The target is an S1 RNA-binding domain-containing protein from Bhargavaea beijingensis, possibly just one domain of the full protein. The site is a face of strands and loops that mixes aromatic and aliphatic side chains with charged ones.

Target sequence: MLSPAQEEEKKRLAEERKRQPKERKRSAKKLADLKPGTRVKGKVRRLQPYGAFVDVGAEKDGLVHISKMAPVRVNDPGEIVQPGDTVAVWIESVDPSASKITLTMIGPEENEKSGSRRG

The binder is a 66-residue miniprotein with a leading loop followed by two helices.

Starting binder: GPPPRAAGGRPYTEEELAQYRRLMRMARREFLRDPSPETRMAFEVNYETFMDVYEGVRAERARRAQ

Predicted complex (target, then binder):
């Protein structure tokens, strides 16, 4: 028999699973239609210690990793964004087979400068 | 190719390596506990980021040892 705390955690996990599929956007773009390198506006949905999930108008939220939130070290995503903010992001990569949309807040120009990036 | 670096060509630091290792381990634990498309994506992104940072720090350690 599960303790009350274990039952609450199991219930919380079950509710998290019920959040899919996403139903709020009838006209959401398919992952295959997203173009890497494209700059878009997105709405920050929620934060995790490793980054922010951002709604960019697609079937799935994308993830901005904490290392891609500013050109300097960031200790917590809340230093840069909050849920509900509208932010400019670039689509860094898309993998439809893995349901993966990777985003960056550091533009291509910032990433392309410096001879040390030659390979 | 060249060793991975942060934006603007800034080398990754030991502090960033430690931070991203912790975040990768957290994302891995969440995925193993609750496999889903979202937890898989988080783990993959964190793993890839950690590996880049590790390689960048490793290269910097080698450069300083010269």
């Amino acid at each position: 028999m599960l303790s009350p705390a274990q039952e609450e955690e199991k219930k919380r996990l079950a509710e998290e699973r019920k959040r899919q599929p996403k139903e709020r956007k009838r006209s959401a773009k398919k992952l295959a239609d997203l173009k890497p390198g494209t700059r878009v506006k997105g709405k920050v949905r929620r934060l995790q210690p490793y980054g922010a999930f951002v709604d960019v108008g697609a079937e799935k939220d994308g993830l901005v990793h904490i290392s891609k939130m500013a050109p300097v070290r960031v200790n917590d995503p809340g230093e840069i964004v909050q849920p509900g903010d509208t932010v400019a992001v670039w689509i860094e990569s898309v993998d439809p087979s893995a349901s993966k949309i990777t985003l960056t807040m550091i533009g291509p120009e910032e990433n392309e400068k410096s001879g040390s990036r030659r390979g | 190719g060249p060793p991975p670096r942060a934006a603007g060509g800034r080398p990754y630091t030991e502090e960033e390596l430690a931070q991203y290792r912790r975040l990768m381990r957290m994302a891995r634990r969440e995925f193993l506990r609750d496999p889903s498309p979202e937890t898989r994506m988080a783990f993959e992104v964190n793993y890839e980021t950690f590996m880049d940072v590790y390689e960048g720090v490793r290269a910097e350690r080698a450069r300083r040892a010269q």

All structures and effects described here come from computer prediction, and none has been measured. Each variant is built on the running best and compared with it.

## Q19F

The binder's Q19, in helix 1, hydrogen-bonds to the target's R73 and the backbone of its V74. With Q19F, would the predicted complex be more or less stable?

Much less stable, with no reliable placement of the binder. Phenylalanine cannot make those hydrogen bonds, and in this background nothing seems to compensate.

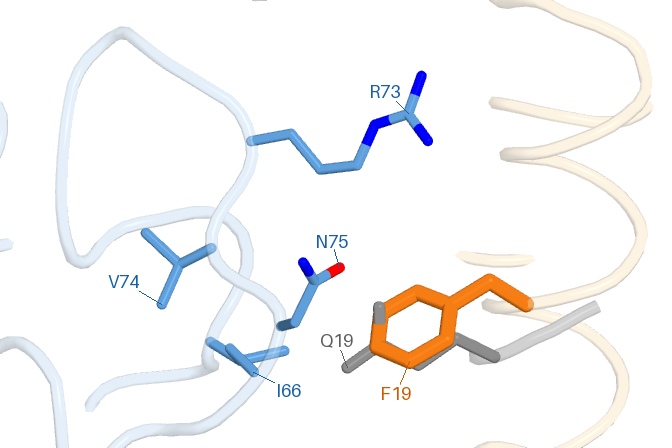
Q19F beside target I66, R73, V74 and N75, with the old side chain gray, the new one orange and target residues blue. Here and below, any dashes link polar atoms that lie close in one sampled model; some don't hold up in repeat predictions, and the text doesn't count them.

## R5A+Q19R+L23Y+T49V

Besides Q19, this variant changes the binder's R5, which has no lasting contact, L23, which rests on target P49 and Y50, and T49, which meets target H65. Is the predicted effect enhancing, neutral or detrimental?

Strongly detrimental, and the binder's position becomes uncertain. An arginine near the target's R73 could be repelled, but any of the mutations may contribute.

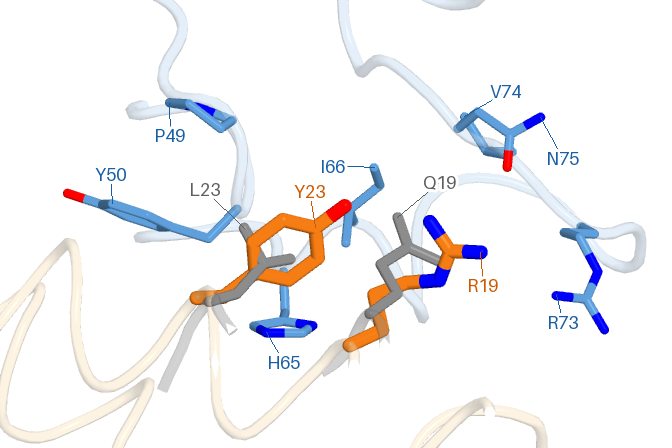
L23Y and Q19R with target P49, Y50, H65, I66 and R73 to N75.

## Y20K

The binder's Y20 lies against target H65, I66 and S67. After Y20K, how well is the binder expected to bind?

Probably far less well, as no convincing complex emerges. A thin, charged lysine likely cannot replace the ring's broad packing surface.

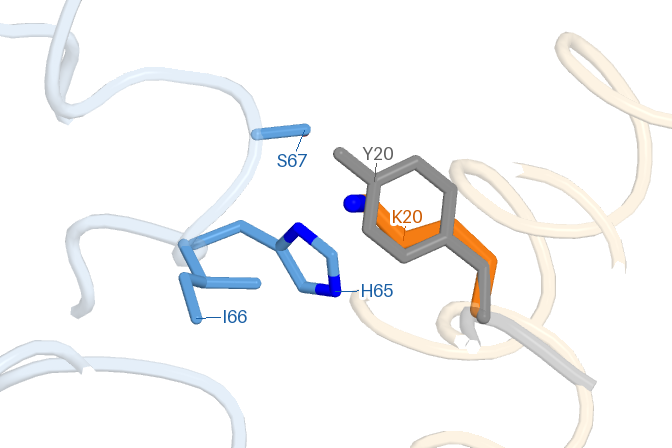
Y20K overlaid on the earlier pose, with target H65, I66 and S67.

## A6L+A7L+L23W+E38R

In the binder, A6 has no stable contact, A7 touches target P71 and I106, and L23 meets P49 and Y50. E38, in helix 2, pairs with target R46 and leans on F53. Does this set raise predicted binding?

It doesn't; it lowers it sharply and leaves the docking unresolved. Reversing a charge opposite R46 is one suspect, and the added bulk is another.

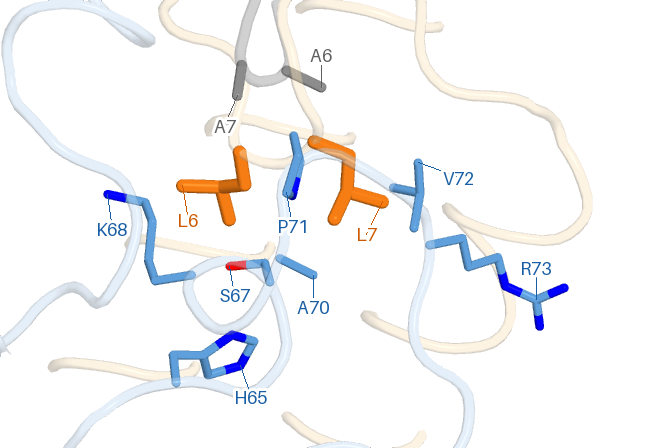
A7L and A6L overlaid on the earlier pose, with target H65, S67, K68 and P71 to R73.

## M41I

The binder's M41 nestles among target F53, L63 and K100. Does M41I improve or worsen modelled binding?

It worsens it greatly, leaving no trustworthy pose. Both residues are hydrophobic, so shape is the likely issue: isoleucine branches near the backbone and lacks methionine's flexible reach.

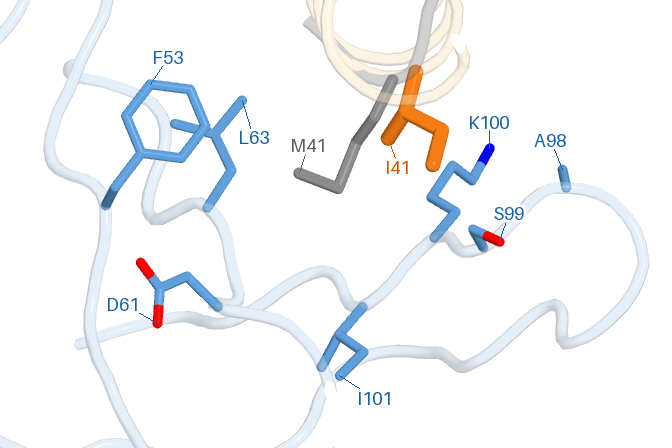
M41I overlaid on the earlier pose, with target residues including F53, L63 and K100.

## P2R

P2, near the start of the binder's loop, only grazes target S116. Would P2R make the predicted complex more or less stable?

About equally stable. The pose shifts and the arginine finds no lasting partner, suggesting this position contributes little. The starting design remains the running best.

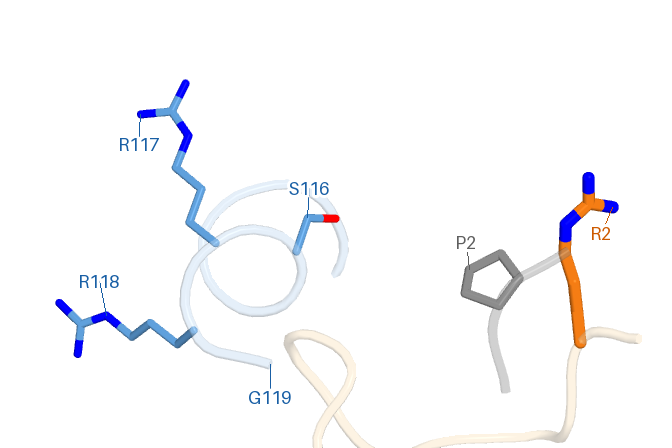
P2R near target S116 to G119.

## E15D+E16H+Q19F+R33P

The binder's E15 brushes target R73, E16 rests against it, and Q19 hydrogen-bonds to it. Binder R33 has no regular partner. Is the combination predicted to be enhancing, neutral or detrimental?

Heavily detrimental, with no clear binding mode. It removes an acid and hydrogen bonds beside R73 while putting proline into a helix, and any of these could matter.

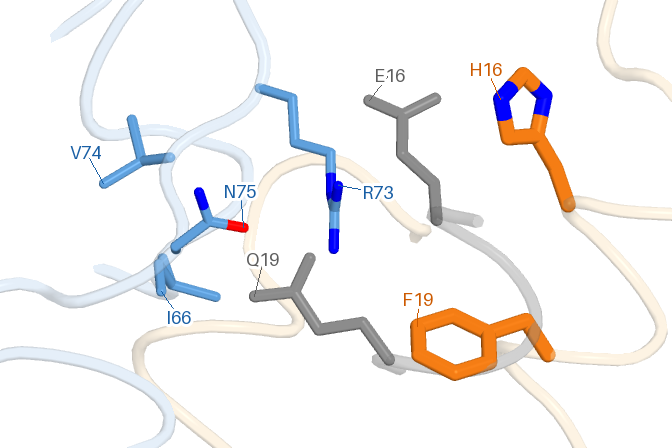
Q19F and E16H overlaid on the earlier pose, with target I66, R73, V74 and N75.

## E16D+Q19F+T49V+Y54L

The binder's E16 and Q19 both engage target R73, T49 sits against target H65, and Y54 makes no sustained contact. How well should this variant bind?

Probably better than before, and it becomes the running best. D16 forms a salt bridge with R73, while F19 settles against target I66, R73 and N75. V49 keeps the H65 contact, L54 stays off the interface, and binder A7 loses touch with target I106.

Q19F was very costly alone, so context matters. Perhaps the shorter acid holds R73 where the ring can lie against it, but no mutation can be credited individually.

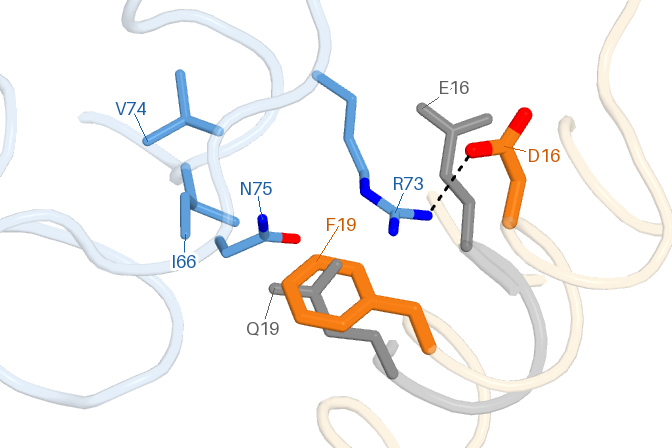
Q19F and E16D with target I66, R73, V74 and N75.

## A6P

In the running best, the binder's A6 skims target S114. Does A6P raise predicted binding?

It doesn't; it lowers it drastically, and the binder is no longer placed with certainty. So faint a contact doesn't explain this, though proline may restrict the loop's path.

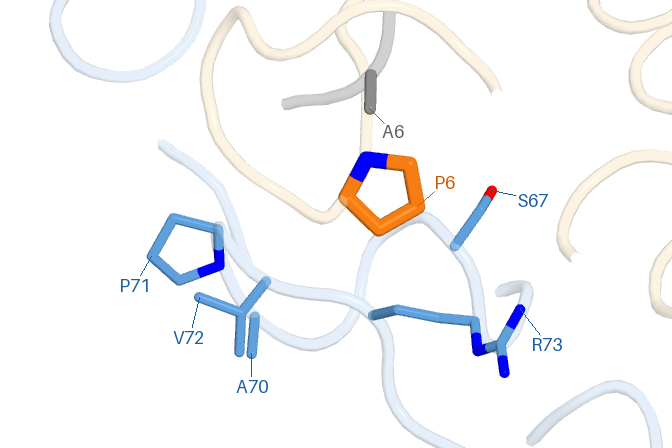
A6P overlaid on the earlier pose, with target S67 and A70 to R73.

## A42Q

The binder's A42 sits against the ring of target Y50. Is A42Q expected to improve or worsen binding?

To worsen it severely, with no dependable complex. There may be too little room here for a longer, polar side chain.

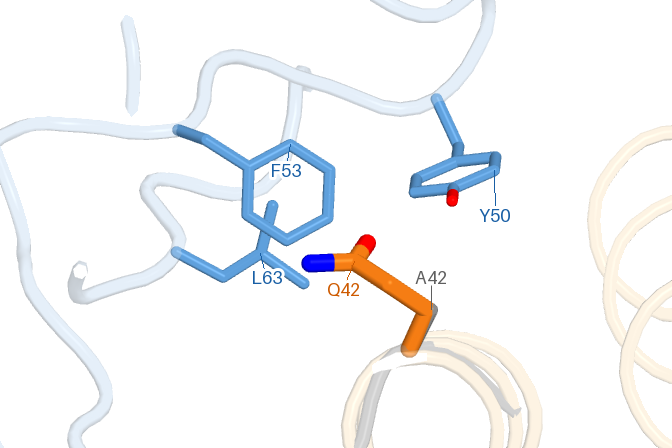
A42Q overlaid on the earlier pose, with target Y50, F53 and L63.

## P37D

The binder's P37, in helix 2, makes only glancing contact with target A98 and S99. With P37D, would the modelled complex be more or less stable?

Much more stable, making this the running best. D37 forms a salt bridge with target K60 and presses against S99. The gain likely comes from giving that lysine a charged partner, and aspartate also generally suits the start of a helix.

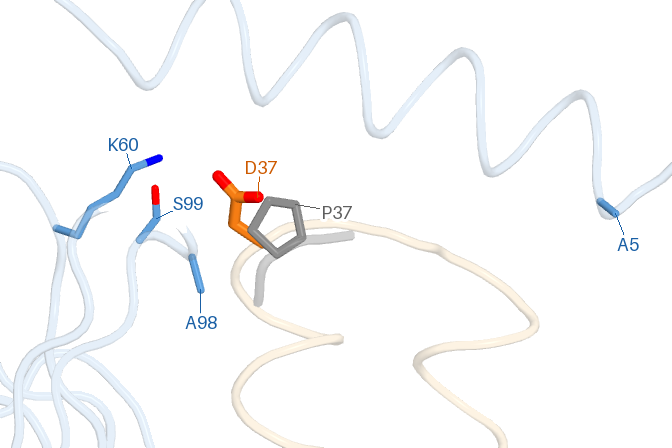
P37D with target K60, A98 and S99.

## D16G+F19T+Y20D+A42I

The binder's D16 pairs with target R73, F19 covers I66, R73 and N75, Y20 meets H65 and S67, and A42 touches Y50. Is the predicted effect of replacing them enhancing, neutral or detrimental?

Very detrimental. The pose shifts, G16 and T19 hardly reach R73, and D20 takes over the salt bridge. I42 touches target Y50 and F53, and the binder's loop gains contacts, but its A27 leaves Y50 and its D37 leaves K60 and S99. The new contacts apparently cannot offset the lost aromatic packing and charge pairing.

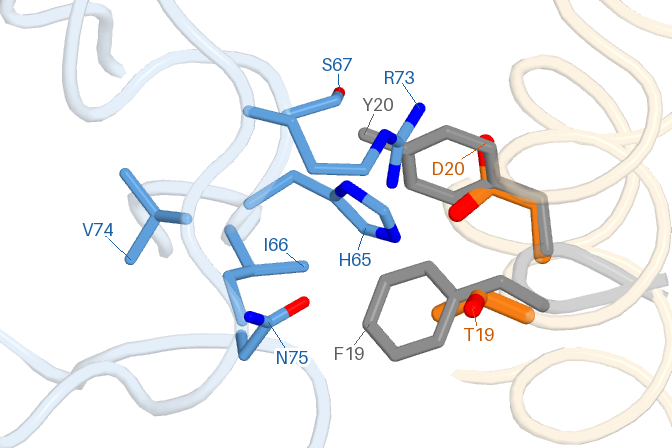
Y20D and F19T with target H65 to S67 and R73 to N75.

## D52E

The binder's D52 has no consistent contact with the target. After D52E, how well is it predicted to bind?

Probably about as well as before, so the mutation is not kept. E52 keeps the charge and also finds no partner. Binder R10 comes close to the similarly charged target R73, at no evident cost.

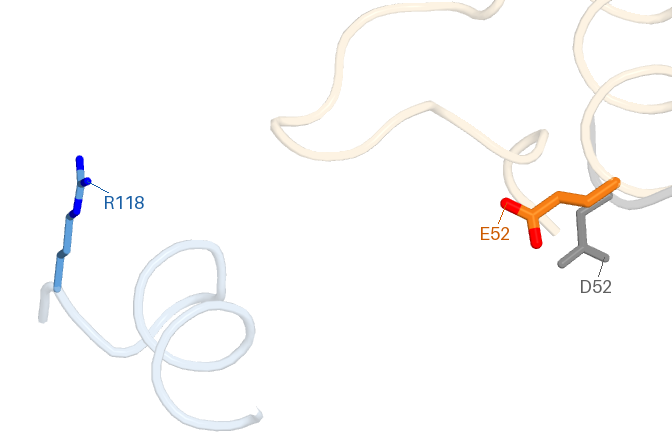
D52E with target R118.

## R5Q+G8R+R10K+D37T

In the binder's loop, R5 lightly touches target S114, G8 brushes P71 and S114, and R10 grazes R73. D37 pairs with target K60 and touches S99. Does this variant raise computed binding?

It doesn't; binding falls steeply. T37 still touches K60 and S99 but cannot form the salt bridge. The new loop residues make little or no contact, although binder P4 now meets target S67. The lost charge pair is a plausible cause, but the loop mutations may share the blame.

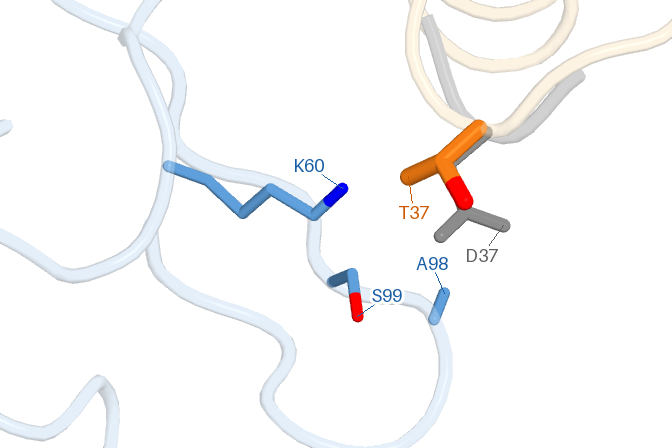
D37T with target K60, A98 and S99.

## L23A

The binder's L23 fits against target P49 and Y50. Does L23A improve or worsen predicted binding?

It worsens it by a wide margin. A23 scarcely reaches Y50, binder F19 loses its contact with target R73, and binder E38 ends up near another acid, target D61. Leucine probably both fills this hydrophobic patch and helps seat its neighbors.

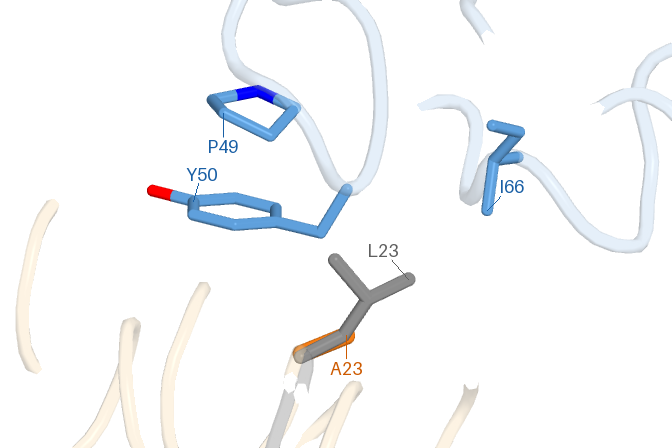
L23A with target P49, Y50 and I66.

## V49S

The binder's V49 rests on target H65. Would V49S leave the predicted complex more or less stable?

Less stable. Serine still touches H65, but it offers less nonpolar surface to the ring, which likely weakens the contact.

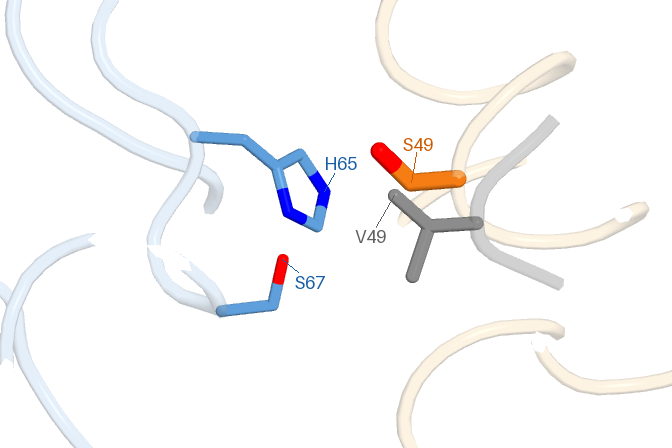
V49S with target H65 and S67.

## A7K+G8N+E44Y+N46L

The binder's A7 touches target P71, and G8 skims P71 and S114. E44 forms a salt bridge with target K100, while N46 lies against Y50 and hydrogen-bonds to H65. Is this set expected to be enhancing, neutral or detrimental?

Sharply detrimental, with no credible docked structure. Tyrosine cannot keep the salt bridge, nor leucine the hydrogen bond, though their effects cannot be separated from the loop mutations.

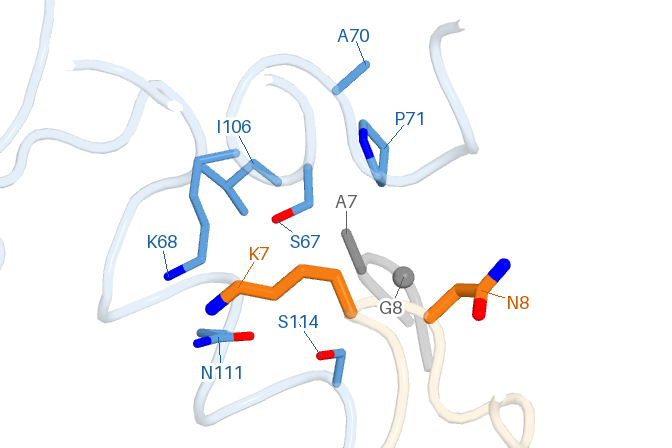
A7K and G8N with target residues including S67, P71, I106 and S114.

## E15D

The binder's E15 is at the fringe of target R73. After E15D, how well should the binder bind?

Probably about as well as before, and the running best stands. D15 keeps both the charge and the marginal contact, so length seems unimportant here.

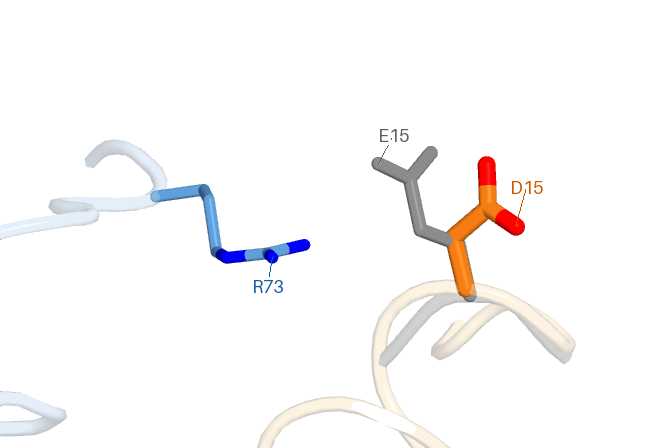
E15D with target R73.

## L23F+D37P+T39A+D52E

The binder's L23 meets target P49 and Y50, and D37 engages K60 and S99. Binder T39 and D52 have no regular partners. Does this combination raise predicted binding?

It doesn't; it lowers it greatly, and no firm pose is found. Restoring proline undoes the earlier gain at position 37, and phenylalanine may fit poorly at 23. D52E was neutral alone, so it is a less likely cause.

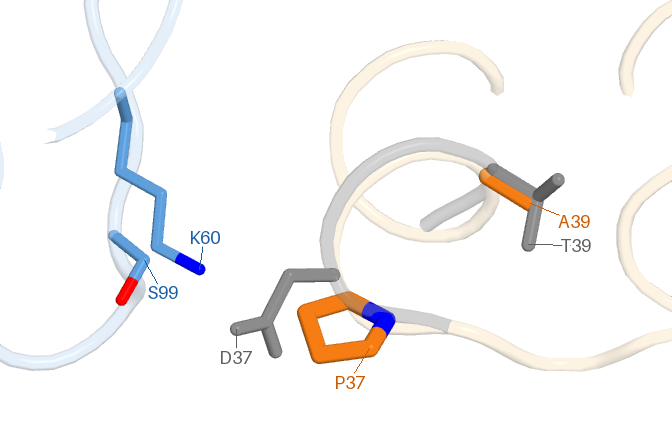
D37P and T39A overlaid on the earlier pose, with target K60 and S99.

## What the target wants

The best design overall carries E16D+Q19F+P37D+T49V+Y54L. Its modelled interface is confident, and it is predicted to bind far better than the start.

Final binder: GPPPRAAGGRPYTEEDLAFYRRLMRMARREFLRDPSDETRMAFEVNYEVFMDVLEGVRAERARRAQ

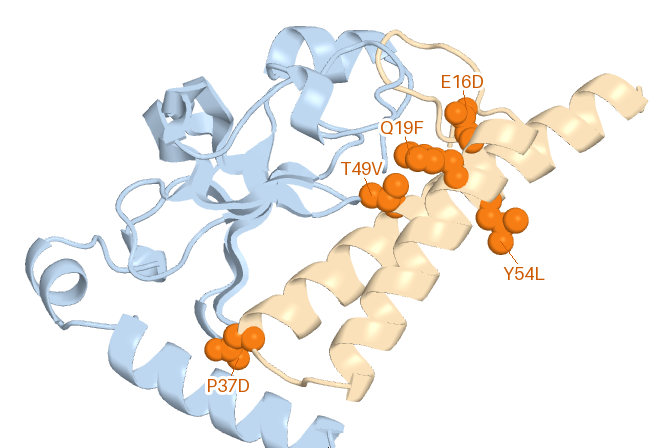
The final complex, with the target pale blue, the binder pale orange and the changed side chains as orange spheres.

The predictions favor a closely fitted hydrophobic center. On the binder, that means an aromatic Y20 against target H65 and S67, and a medium-sized L23 against P49 and Y50. Helix 2 supplies a flexible M41 at target F53 and L63, a small A42 at Y50, and a nonpolar V49 at H65. N46 adds a hydrogen bond to H65, though it was never changed alone.

Around that center, the models favor acids facing the target's basic residues. The clearest case is binder D37 with target K60. Binder D16 pairs with R73, E38 with R46, and E44 and E48 with K100, though these pairs are not tested individually. F19 is favored only in the company of D16, V49 and L54.

The predictions argue against shrinking L23 or V49, enlarging A42, branching M41, putting a charge at binder position 20 or a proline at 6, and giving up the acid at 37. Binder positions 2, 15 and 52 tolerate the mutations tried but show no predicted gain.